Client: The target is a GNAT family acetyltransferase from Eubacteriales, or possibly one domain of it: MRFADVGEENLSAAGYVHSESWKESHKGFCSAEFVARHTPQAQTEYLRREMAAGKRIYMLLDPHPVGIVSVWGGLIENLYVLPREQNRGYGTALLDYAVRHCEGTPTLWILNINQGAYRLYTRKGFQETGNRRQLNAQLSEIELARYGKNKEETQCGV

The starting design is a 73-residue minibinder: MDILDMSKEELKEYLREEIGIDEDLIEQYEPISANRKERRKLKEFVEKNGSKEAVSNVIIEMVFYYRTFDRRN

In silico complex, binder last:
């Protein structure tokens, strides 16, 4: 498997991955009409605006596109794996790649109901920062960060 | 008072005190509240079903829409 930077030549593939994955992750609590508006074309334009704002987007291929992730400074966003490619280690690979590209402390937000994401991130050393946004009685956004040496040792001896 | 005619501060207080919407959600809705079309949608929904849960869910979708689609239009 390999990683590629997302740019105009592969942006529509990234938009497709985002659309399929976003719709699957939100259909349990958003209306069907609202979910359906997240078409591949809409998400392609969304990702184009995100890149124009300075976010870097990466794509994982094995051998075709299977997932994406975006990084903006230390912030990881839009970590998505196509629904039918899940549970094959791609989420871990995308997260590890995003962490290596973060500036400073890697951080991200998840919905509290996304147990799979919570397990992945905590297994990879992310912890709750204590920042949270309550949206309704059952739904909140939780900030996680990976403190400490996100990589390893500094190569200091010569 | 009509939701369309409220100031931003009046609308935040209305959502907090009359409906019971969580403060964090109100803060995320505030930038959207300047959009009259979205305010009209909220007003129509509240008139139909003004429960805390129903209004919260509509506002959550508005916030998610703003993040994805309507950033400057």
């Amino acid at each position: 498997m390999r990683f590629a930077d997302v740019g105009e030549e592969n942006l529509s593939a990234a938009g497709y991955v985002h659309s399929e994955s976003w719709k699957e992750s939100h259909k349990g609590f958003c209306s069907a009409e609202f979910v359906a508006r997240h078409t591949p074309q809409a998400q392609t334009e969304y990702l184009r605006r995100e890149m124009a704002a300075g976010k870097r987007i990466y794509m994982l291929l094995d051998p075709h596109p299977v997932g994406i992730v975006s990084v903006w400074g230390g912030l990881i966003e839009n970590l998505y794996v196509l629904p039918r490619e899940q549970n094959r280690g791609y989420g871990t690979a995308l997260l590890d790649y995003a962490v290596r590209h973060c500036e400073g402390t890697p951080t991200l937000w998840i919905l509290n109901i996304n147990q799979g994401a919570y397990r992945l991130y905590t297994r990879k050393g992310f912890q709750e920062t204590g920042n949270r946004r309550q949206l309704n009685a059952q739904l909140s956004e939780i900030e996680l960060a990976r403190y400490g040496k996100n990589k390893e040792e500094t190569q200091c001896g010569v | 008072m009509d939701i369309l005619d409220m100031s931003k501060e009046e609308l935040k207080e209305y959502l907090r005190e009359e409906i019971g919407i969580d403060e964090d959600l109100i803060e995320q809705y505030e930038p959207i509240s300047a959009n009259r079309k979205e305010r009209r949608k909220l007003k129509e929904f509240v008139e139909k079903n003004g429960s805390k849960e129903a209004v919260s869910n509509v506002i959550i979708e508005m916030v998610f829409y703003y993040r994805t689609f309507d950033r400057r239009n």

Where do they meet?

Consultant: The binder's helix 4 lies against the target's Phe29, Phe34, His38 and their neighbors, and reaches Leu135 and Asn136. Its helix 2 and the preceding loop meet the target strand from Arg133 to Leu135. Every structure and binding effect here is computed, not measured. Each design is compared with the parent, the best so far.

Client: Will the target be bound less tightly after Leu25Ile/Thr68Ile?

Consultant: Yes, far less tightly, the prediction says. In the parent, helix 2's Leu25 rests on the target's Leu135, while helix 4's Thr68 touches target Tyr46 and hydrogen-bonds through its backbone to Arg49. The variant has no reliable placement, and either edit could be responsible.

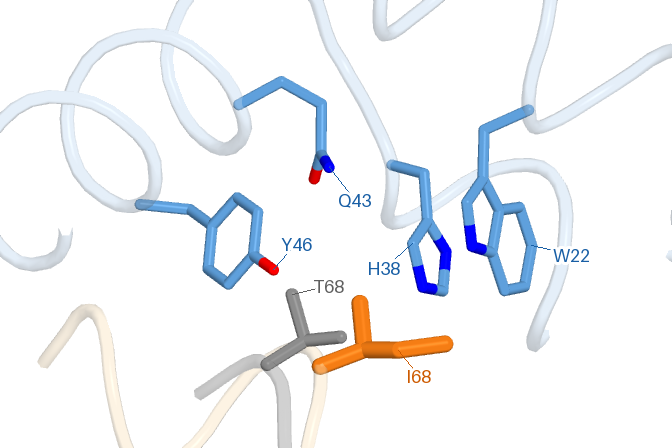
Thr68Ile near target Trp22, His38 and Tyr46, with the old side chain gray, the new one orange and target residues blue. In every panel, a dashed line is a polar contact in that particular model; the text counts only contacts that most of the models share.

Client: Suppose Asp70Gly were introduced. What would happen to binding?

Consultant: It would likely improve, and this becomes the parent. Neither residue at this loop position keeps contact with the target, so contacts don't explain it. Glycine may let the chain turn more easily after helix 4.

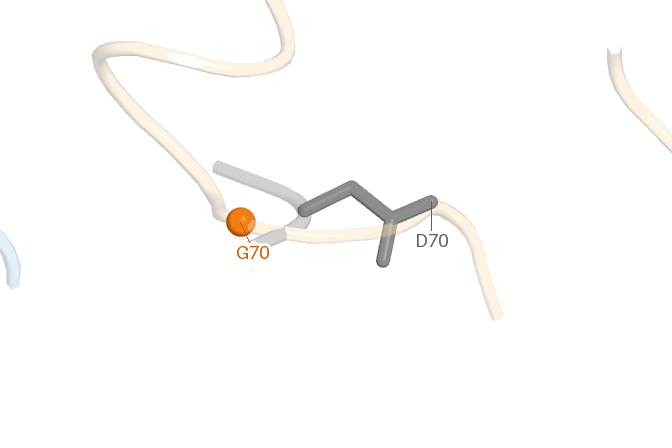
Asp70Gly, with no target residue close enough to draw.

Client: After Tyr65Met, does the binder hold the target more or less avidly?

Consultant: Less avidly, by prediction. Tyrosine in helix 4 lies against the target's Phe34; methionine keeps that contact and adds Arg37. Touching more of the target is evidently no guarantee of a gain, and the cause of the loss is unclear.

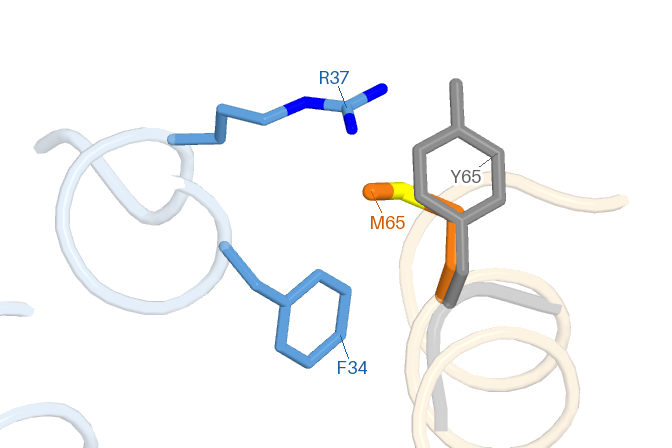
Tyr65Met beside target Phe34 and Arg37.

Client: Will binding be less tight after Asp22Asn?

Consultant: No, it is predicted to be about equally tight, so Asp22 stays. This loop aspartate leans on the target's Gln134, whereas asparagine only grazes the stretch from Gln134 to Ala137. Removing the charge alone seems to achieve little.

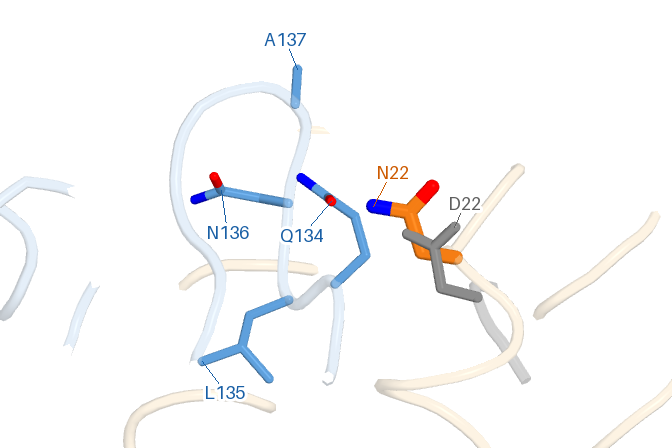
Asp22Asn beside target residues Gln134 to Ala137.

Client: Suppose we introduce Ile60Val. What happens?

Consultant: Binding would probably weaken. Both side chains reach from helix 4 to the target's Leu135 and Asn136, but valine is one carbon smaller and presumably fills the space less well.

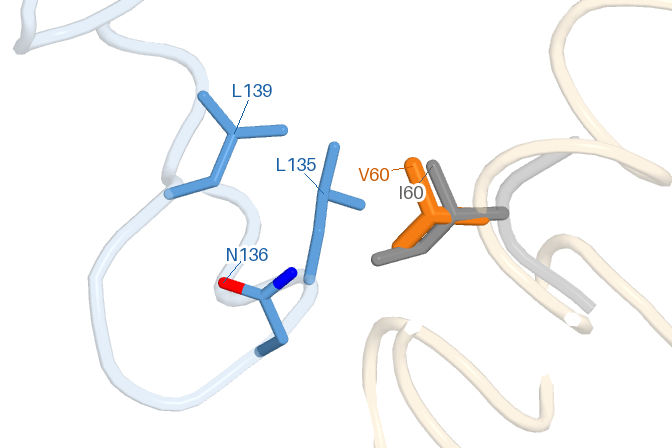
Ile60Val near target Leu135, Asn136 and Leu139.

Client: With Tyr65Leu/Gly70Ser, is binding more or less avid?

Consultant: Far less avid, it is predicted. The parent's Tyr65 touches target Phe34, and its Gly70 has no lasting partner. The variant yields no trustworthy complex, leaving the two effects inseparable.

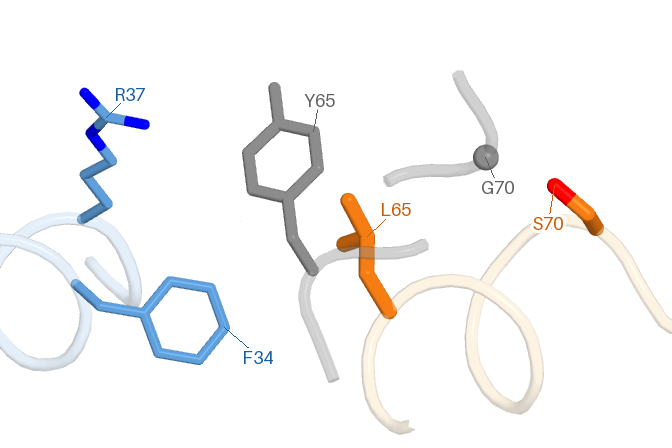
Tyr65Leu/Gly70Ser, with target Phe34 and Arg37.

Client: Will the target be held less tightly after Arg72Asn?

Consultant: No, about as tightly in the prediction, and the parent stands. Neither side chain in the binder's tail engages the target steadily. Elsewhere, binder Glu61 picks up a contact with target Cys30, to no evident benefit.

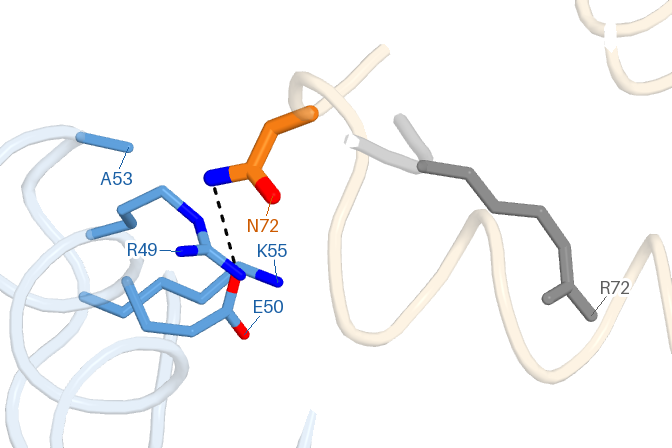
Arg72Asn, with target Arg49, Glu50 and Lys55.

Client: What would happen if Asp24Ser/Gln28Leu were introduced?

Consultant: Binding would likely improve, and both helix 2 edits are carried forward. Ser24 still touches the target's Arg133 and Gln134, though it lacks aspartate's hydrogen bond to the Gln134 backbone. Leu28, like glutamine, lies against Arg133, and may better suit the nonpolar stem of that side chain. This design alone cannot divide the credit.

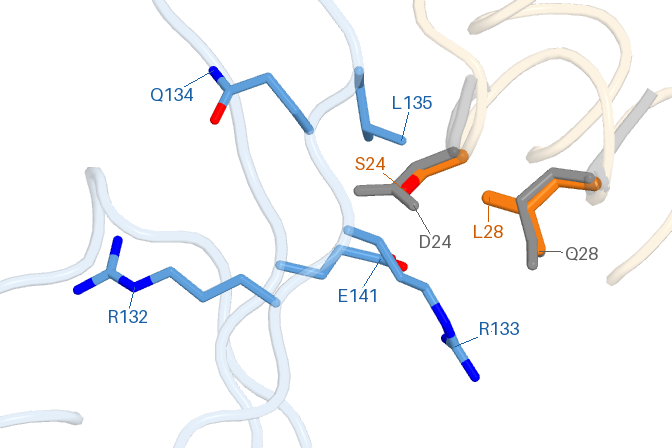
Asp24Ser/Gln28Leu along target Arg133, Gln134 and Leu135.

Client: After Ser24Glu, does it bind more or less avidly?

Consultant: Less avidly, according to the prediction. Glutamate keeps the contact with target Arg133 but loses Gln134. An acid beside an arginine sounds attractive, yet no salt bridge appears; a short side chain may simply fit this strand better.

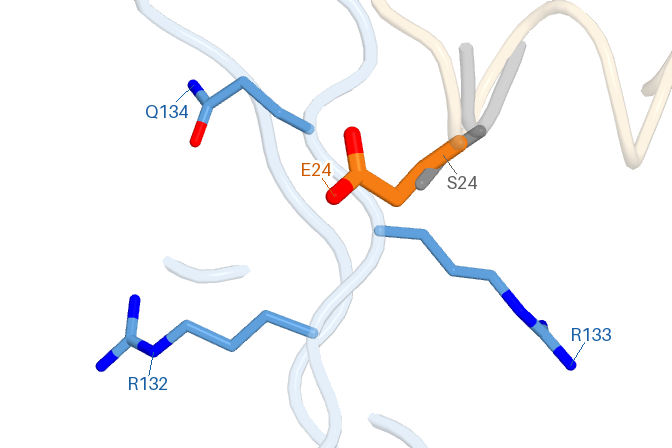
Ser24Glu beside target Arg132, Arg133 and Gln134.

Client: Will the target be bound less tightly after Phe45Glu?

Consultant: No, more tightly, as modelled, making this the parent. Position 45, in helix 3, has no steady target contact either way. Binder Phe64 even loses touch with target Leu135, and binder Thr68 with Tyr46. The contacts don't account for the gain, which might arise within the binder itself.

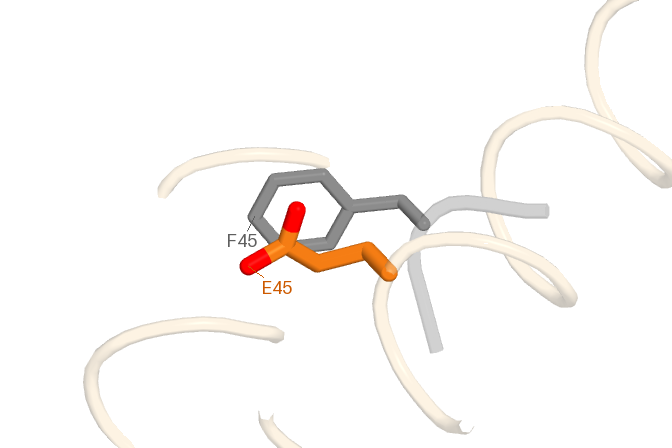
Phe45Glu, with no target residue near enough to show.

Client: Suppose Asp22Phe were introduced. How would binding respond?

Consultant: It would likely improve, so Phe22 is kept. Aspartate touches only the target's Gln134, while the ring also covers Asn136 and Ala137. Since asparagine changed little, the gain probably comes from broader packing rather than loss of charge.

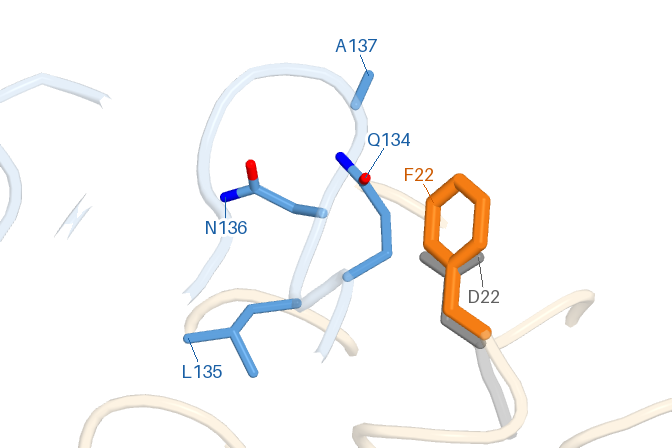
Asp22Phe against target Gln134, Asn136 and Ala137.

Client: After Arg36Lys/Tyr65Gly, is the target bound more or less avidly?

Consultant: More avidly, the prediction suggests, and both edits join the parent. Position 36, in helix 3, has no stable target contact before or after. Tyr65 in this parent lies on target Phe34 and Arg37, whereas glycine just brushes Phe34, and binder Thr68 gains a contact with target Trp22. Removing bulk might let helix 4 settle differently, but neither edit is tested alone.

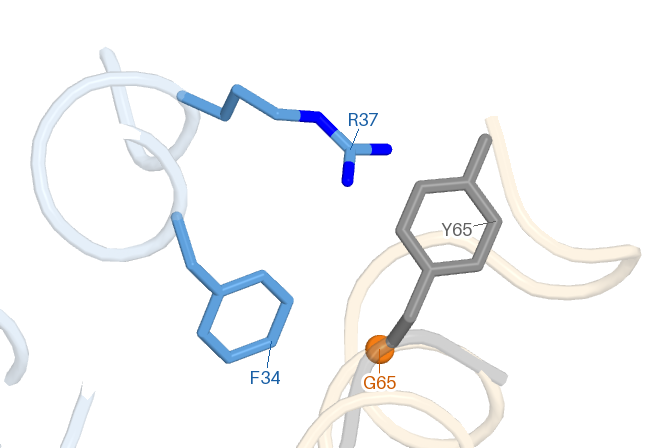
Tyr65Gly beside target Phe34 and Arg37.

Client: Will binding be less tight after Phe22Tyr/Phe64Lys?

Consultant: Yes, far less tight in the prediction. The parent's Phe22 covers target Gln134, Asn136 and Ala137, and its Phe64, in helix 4, nestles among Trp22, His26, Phe29, Cys30, Phe34 and Leu135. The variant finds no convincing placement. A charge in that largely nonpolar pocket is the likelier cause, though both residues change.

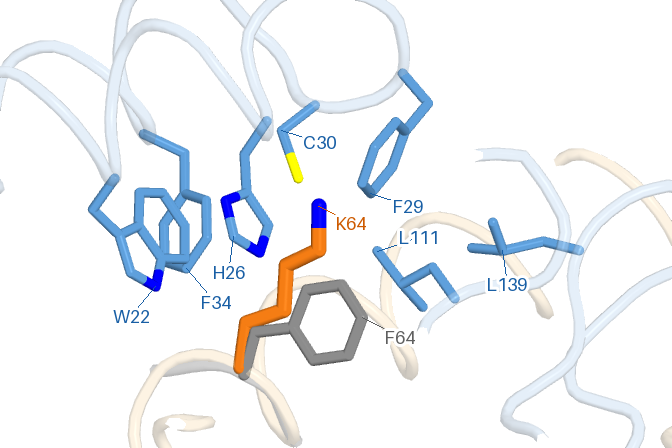
Phe64Lys among target Trp22, His26, Phe29 and Phe34.

Client: Suppose Leu25Phe/Thr68Asn were introduced. What then?

Consultant: Binding would probably weaken greatly. In the parent, Leu25 meets target Leu135, while Thr68 touches Trp22 and hydrogen-bonds to His38 and, through its backbone, Arg49. No dependable arrangement emerges for the variant. Either larger side chain might crowd its site.

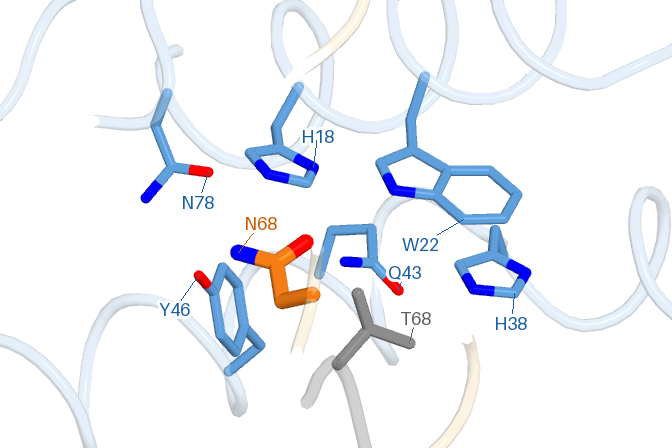
Thr68Asn near target Trp22, His38 and Tyr46.

Client: After Phe22Tyr/Thr68Ser, does it bind more or less avidly?

Consultant: Apparently neither; predicted binding looks unchanged, and the parent stays. Tyr22 covers the same target residues as phenylalanine. Ser68 loses target Trp22 but preserves the hydrogen bonds to His38 and Arg49. Tyrosine thus seems tolerated, which points to Lys64 as the trouble in Phe22Tyr/Phe64Lys.

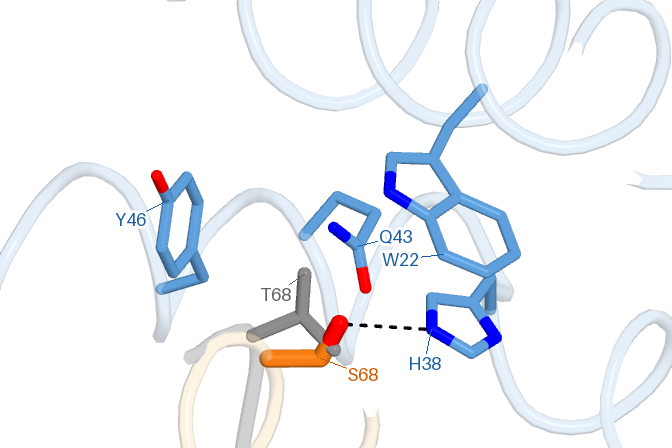
Thr68Ser near target Trp22 and His38.

Client: Will the target be bound less tightly after Leu25Ile alone?

Consultant: Yes, much less tightly, by prediction. Isoleucine still touches target Leu135, but binder Thr68 loses its contacts with Trp22 and His38, including the hydrogen bond. Branching nearer the backbone may shift how the binder sits. This edit could suffice to explain the Leu25Ile/Thr68Ile result, so Ile68 remains unjudged.

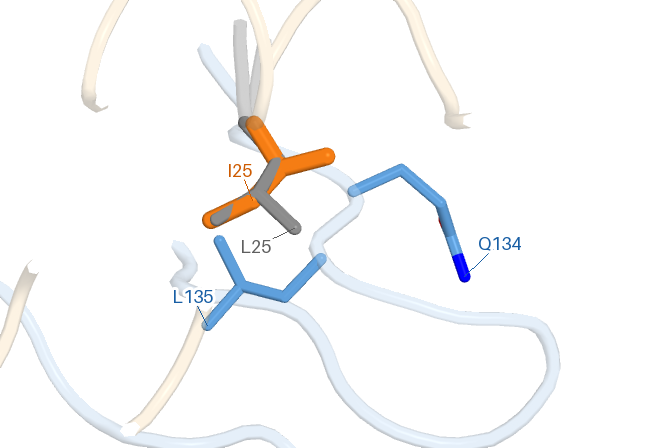
Leu25Ile beside target Gln134 and Leu135.

Client: What would introducing Phe64Glu do?

Consultant: It would probably weaken binding. Of the ring's target partners, glutamate retains only His26 and Phe34, and it brings its negative charge near the target's Glu141. Binder Ile60 gains target Phe29, but Thr68 loses Trp22. The pocket appears to prefer a large nonpolar occupant.

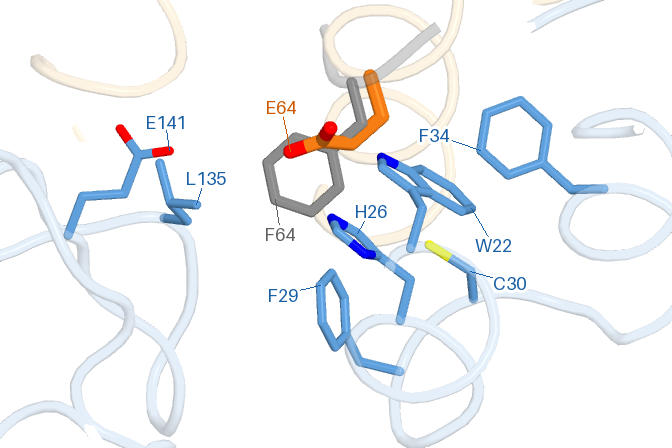
Phe64Glu among target Trp22, His26, Phe29, Phe34 and Glu141.

Client: After Ser56Leu, is binding more or less avid?

Consultant: Less avid, as computed. Serine in helix 4 only skims the target's Leu135 and Asn136. Leucine presses on Asn136, and binder Asn57 loses its hydrogen bond to that residue. Binder Ile60 and Thr68 also lose target Leu139 and Trp22, respectively. Although binder Ser24 gains a hydrogen bond to the Gln134 backbone, the added bulk seems to disturb more than it supplies.

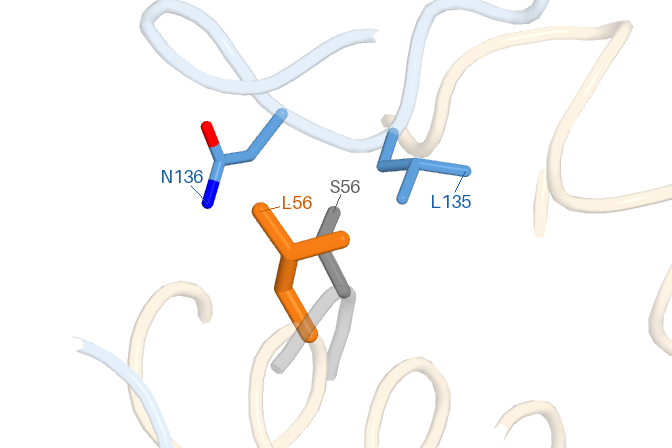
Ser56Leu beside target Leu135 and Asn136.

Client: Will the target be held less tightly after Leu28Gln?

Consultant: Yes, far less tightly, the prediction says. Leucine lies along target Arg133; with glutamine restored, the binder has no credible placement. That supports a role for Leu28 in the Asp24Ser/Gln28Leu gain. The starting design does accommodate glutamine, so the size of this loss probably depends on the other edits.

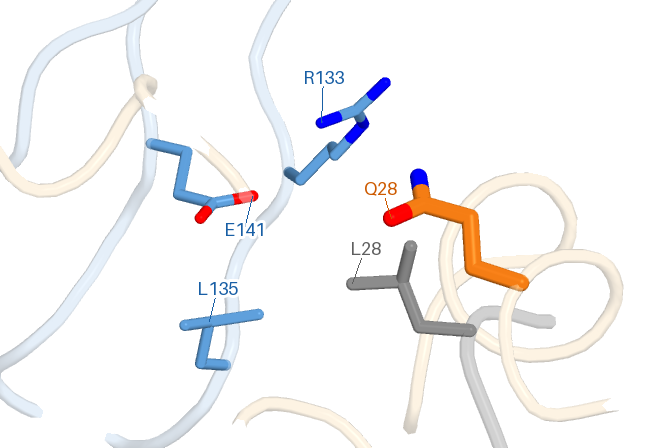
Leu28Gln near target Arg133, Leu135 and Glu141.

Client: Which design is best overall?

Consultant: The one carrying Asp22Phe/Asp24Ser/Gln28Leu/Arg36Lys/Phe45Glu/Tyr65Gly/Asp70Gly. It is predicted to bind far better than the start, with a confidently modelled interface.

Its sequence is: MDILDMSKEELKEYLREEIGIFESLIELYEPISANKKERRKLKEEVEKNGSKEAVSNVIIEMVFGYRTFGRRN

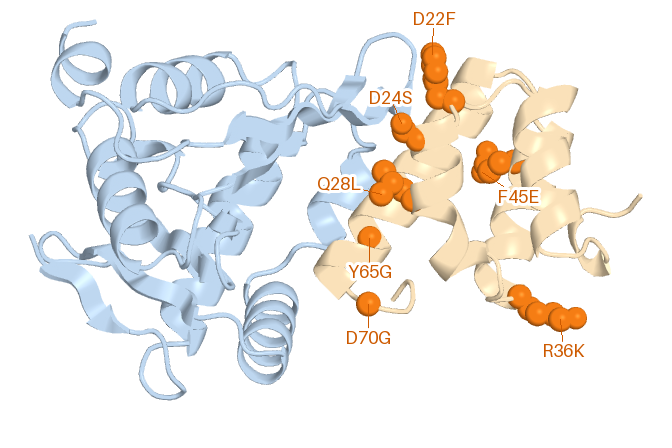
The whole final complex, with the target pale blue, the binder pale orange and side chains that differ from the start as orange spheres.

Client: What does this target want from a binder?

Consultant: The predictions favor nonpolar packing in two areas. Binder Phe64 fills the pocket around target Trp22, Phe29 and Phe34. Along the target's strand, they favor an aromatic ring at binder position 22, a small residue at 24, leucines at 25 and 28, and isoleucine at 60.

Around these, a small hydroxyl side chain at binder position 68 hydrogen-bonds to target His38. Binder Asn57 bonds to Asn136, Glu61 bonds to Ser31, Arg67 forms a salt bridge with Glu141, and Phe69 rests on Arg37, His38 and Ala42, though those four binder residues are never varied. Gly70, Glu45 and the Lys36/Gly65 pair are favored for less clear reasons.

The predictions argue against charge at binder position 64, isoleucine at 25, glutamine at 28, glutamate at 24, methionine at 65, added bulk at 56 and a smaller side chain at 60.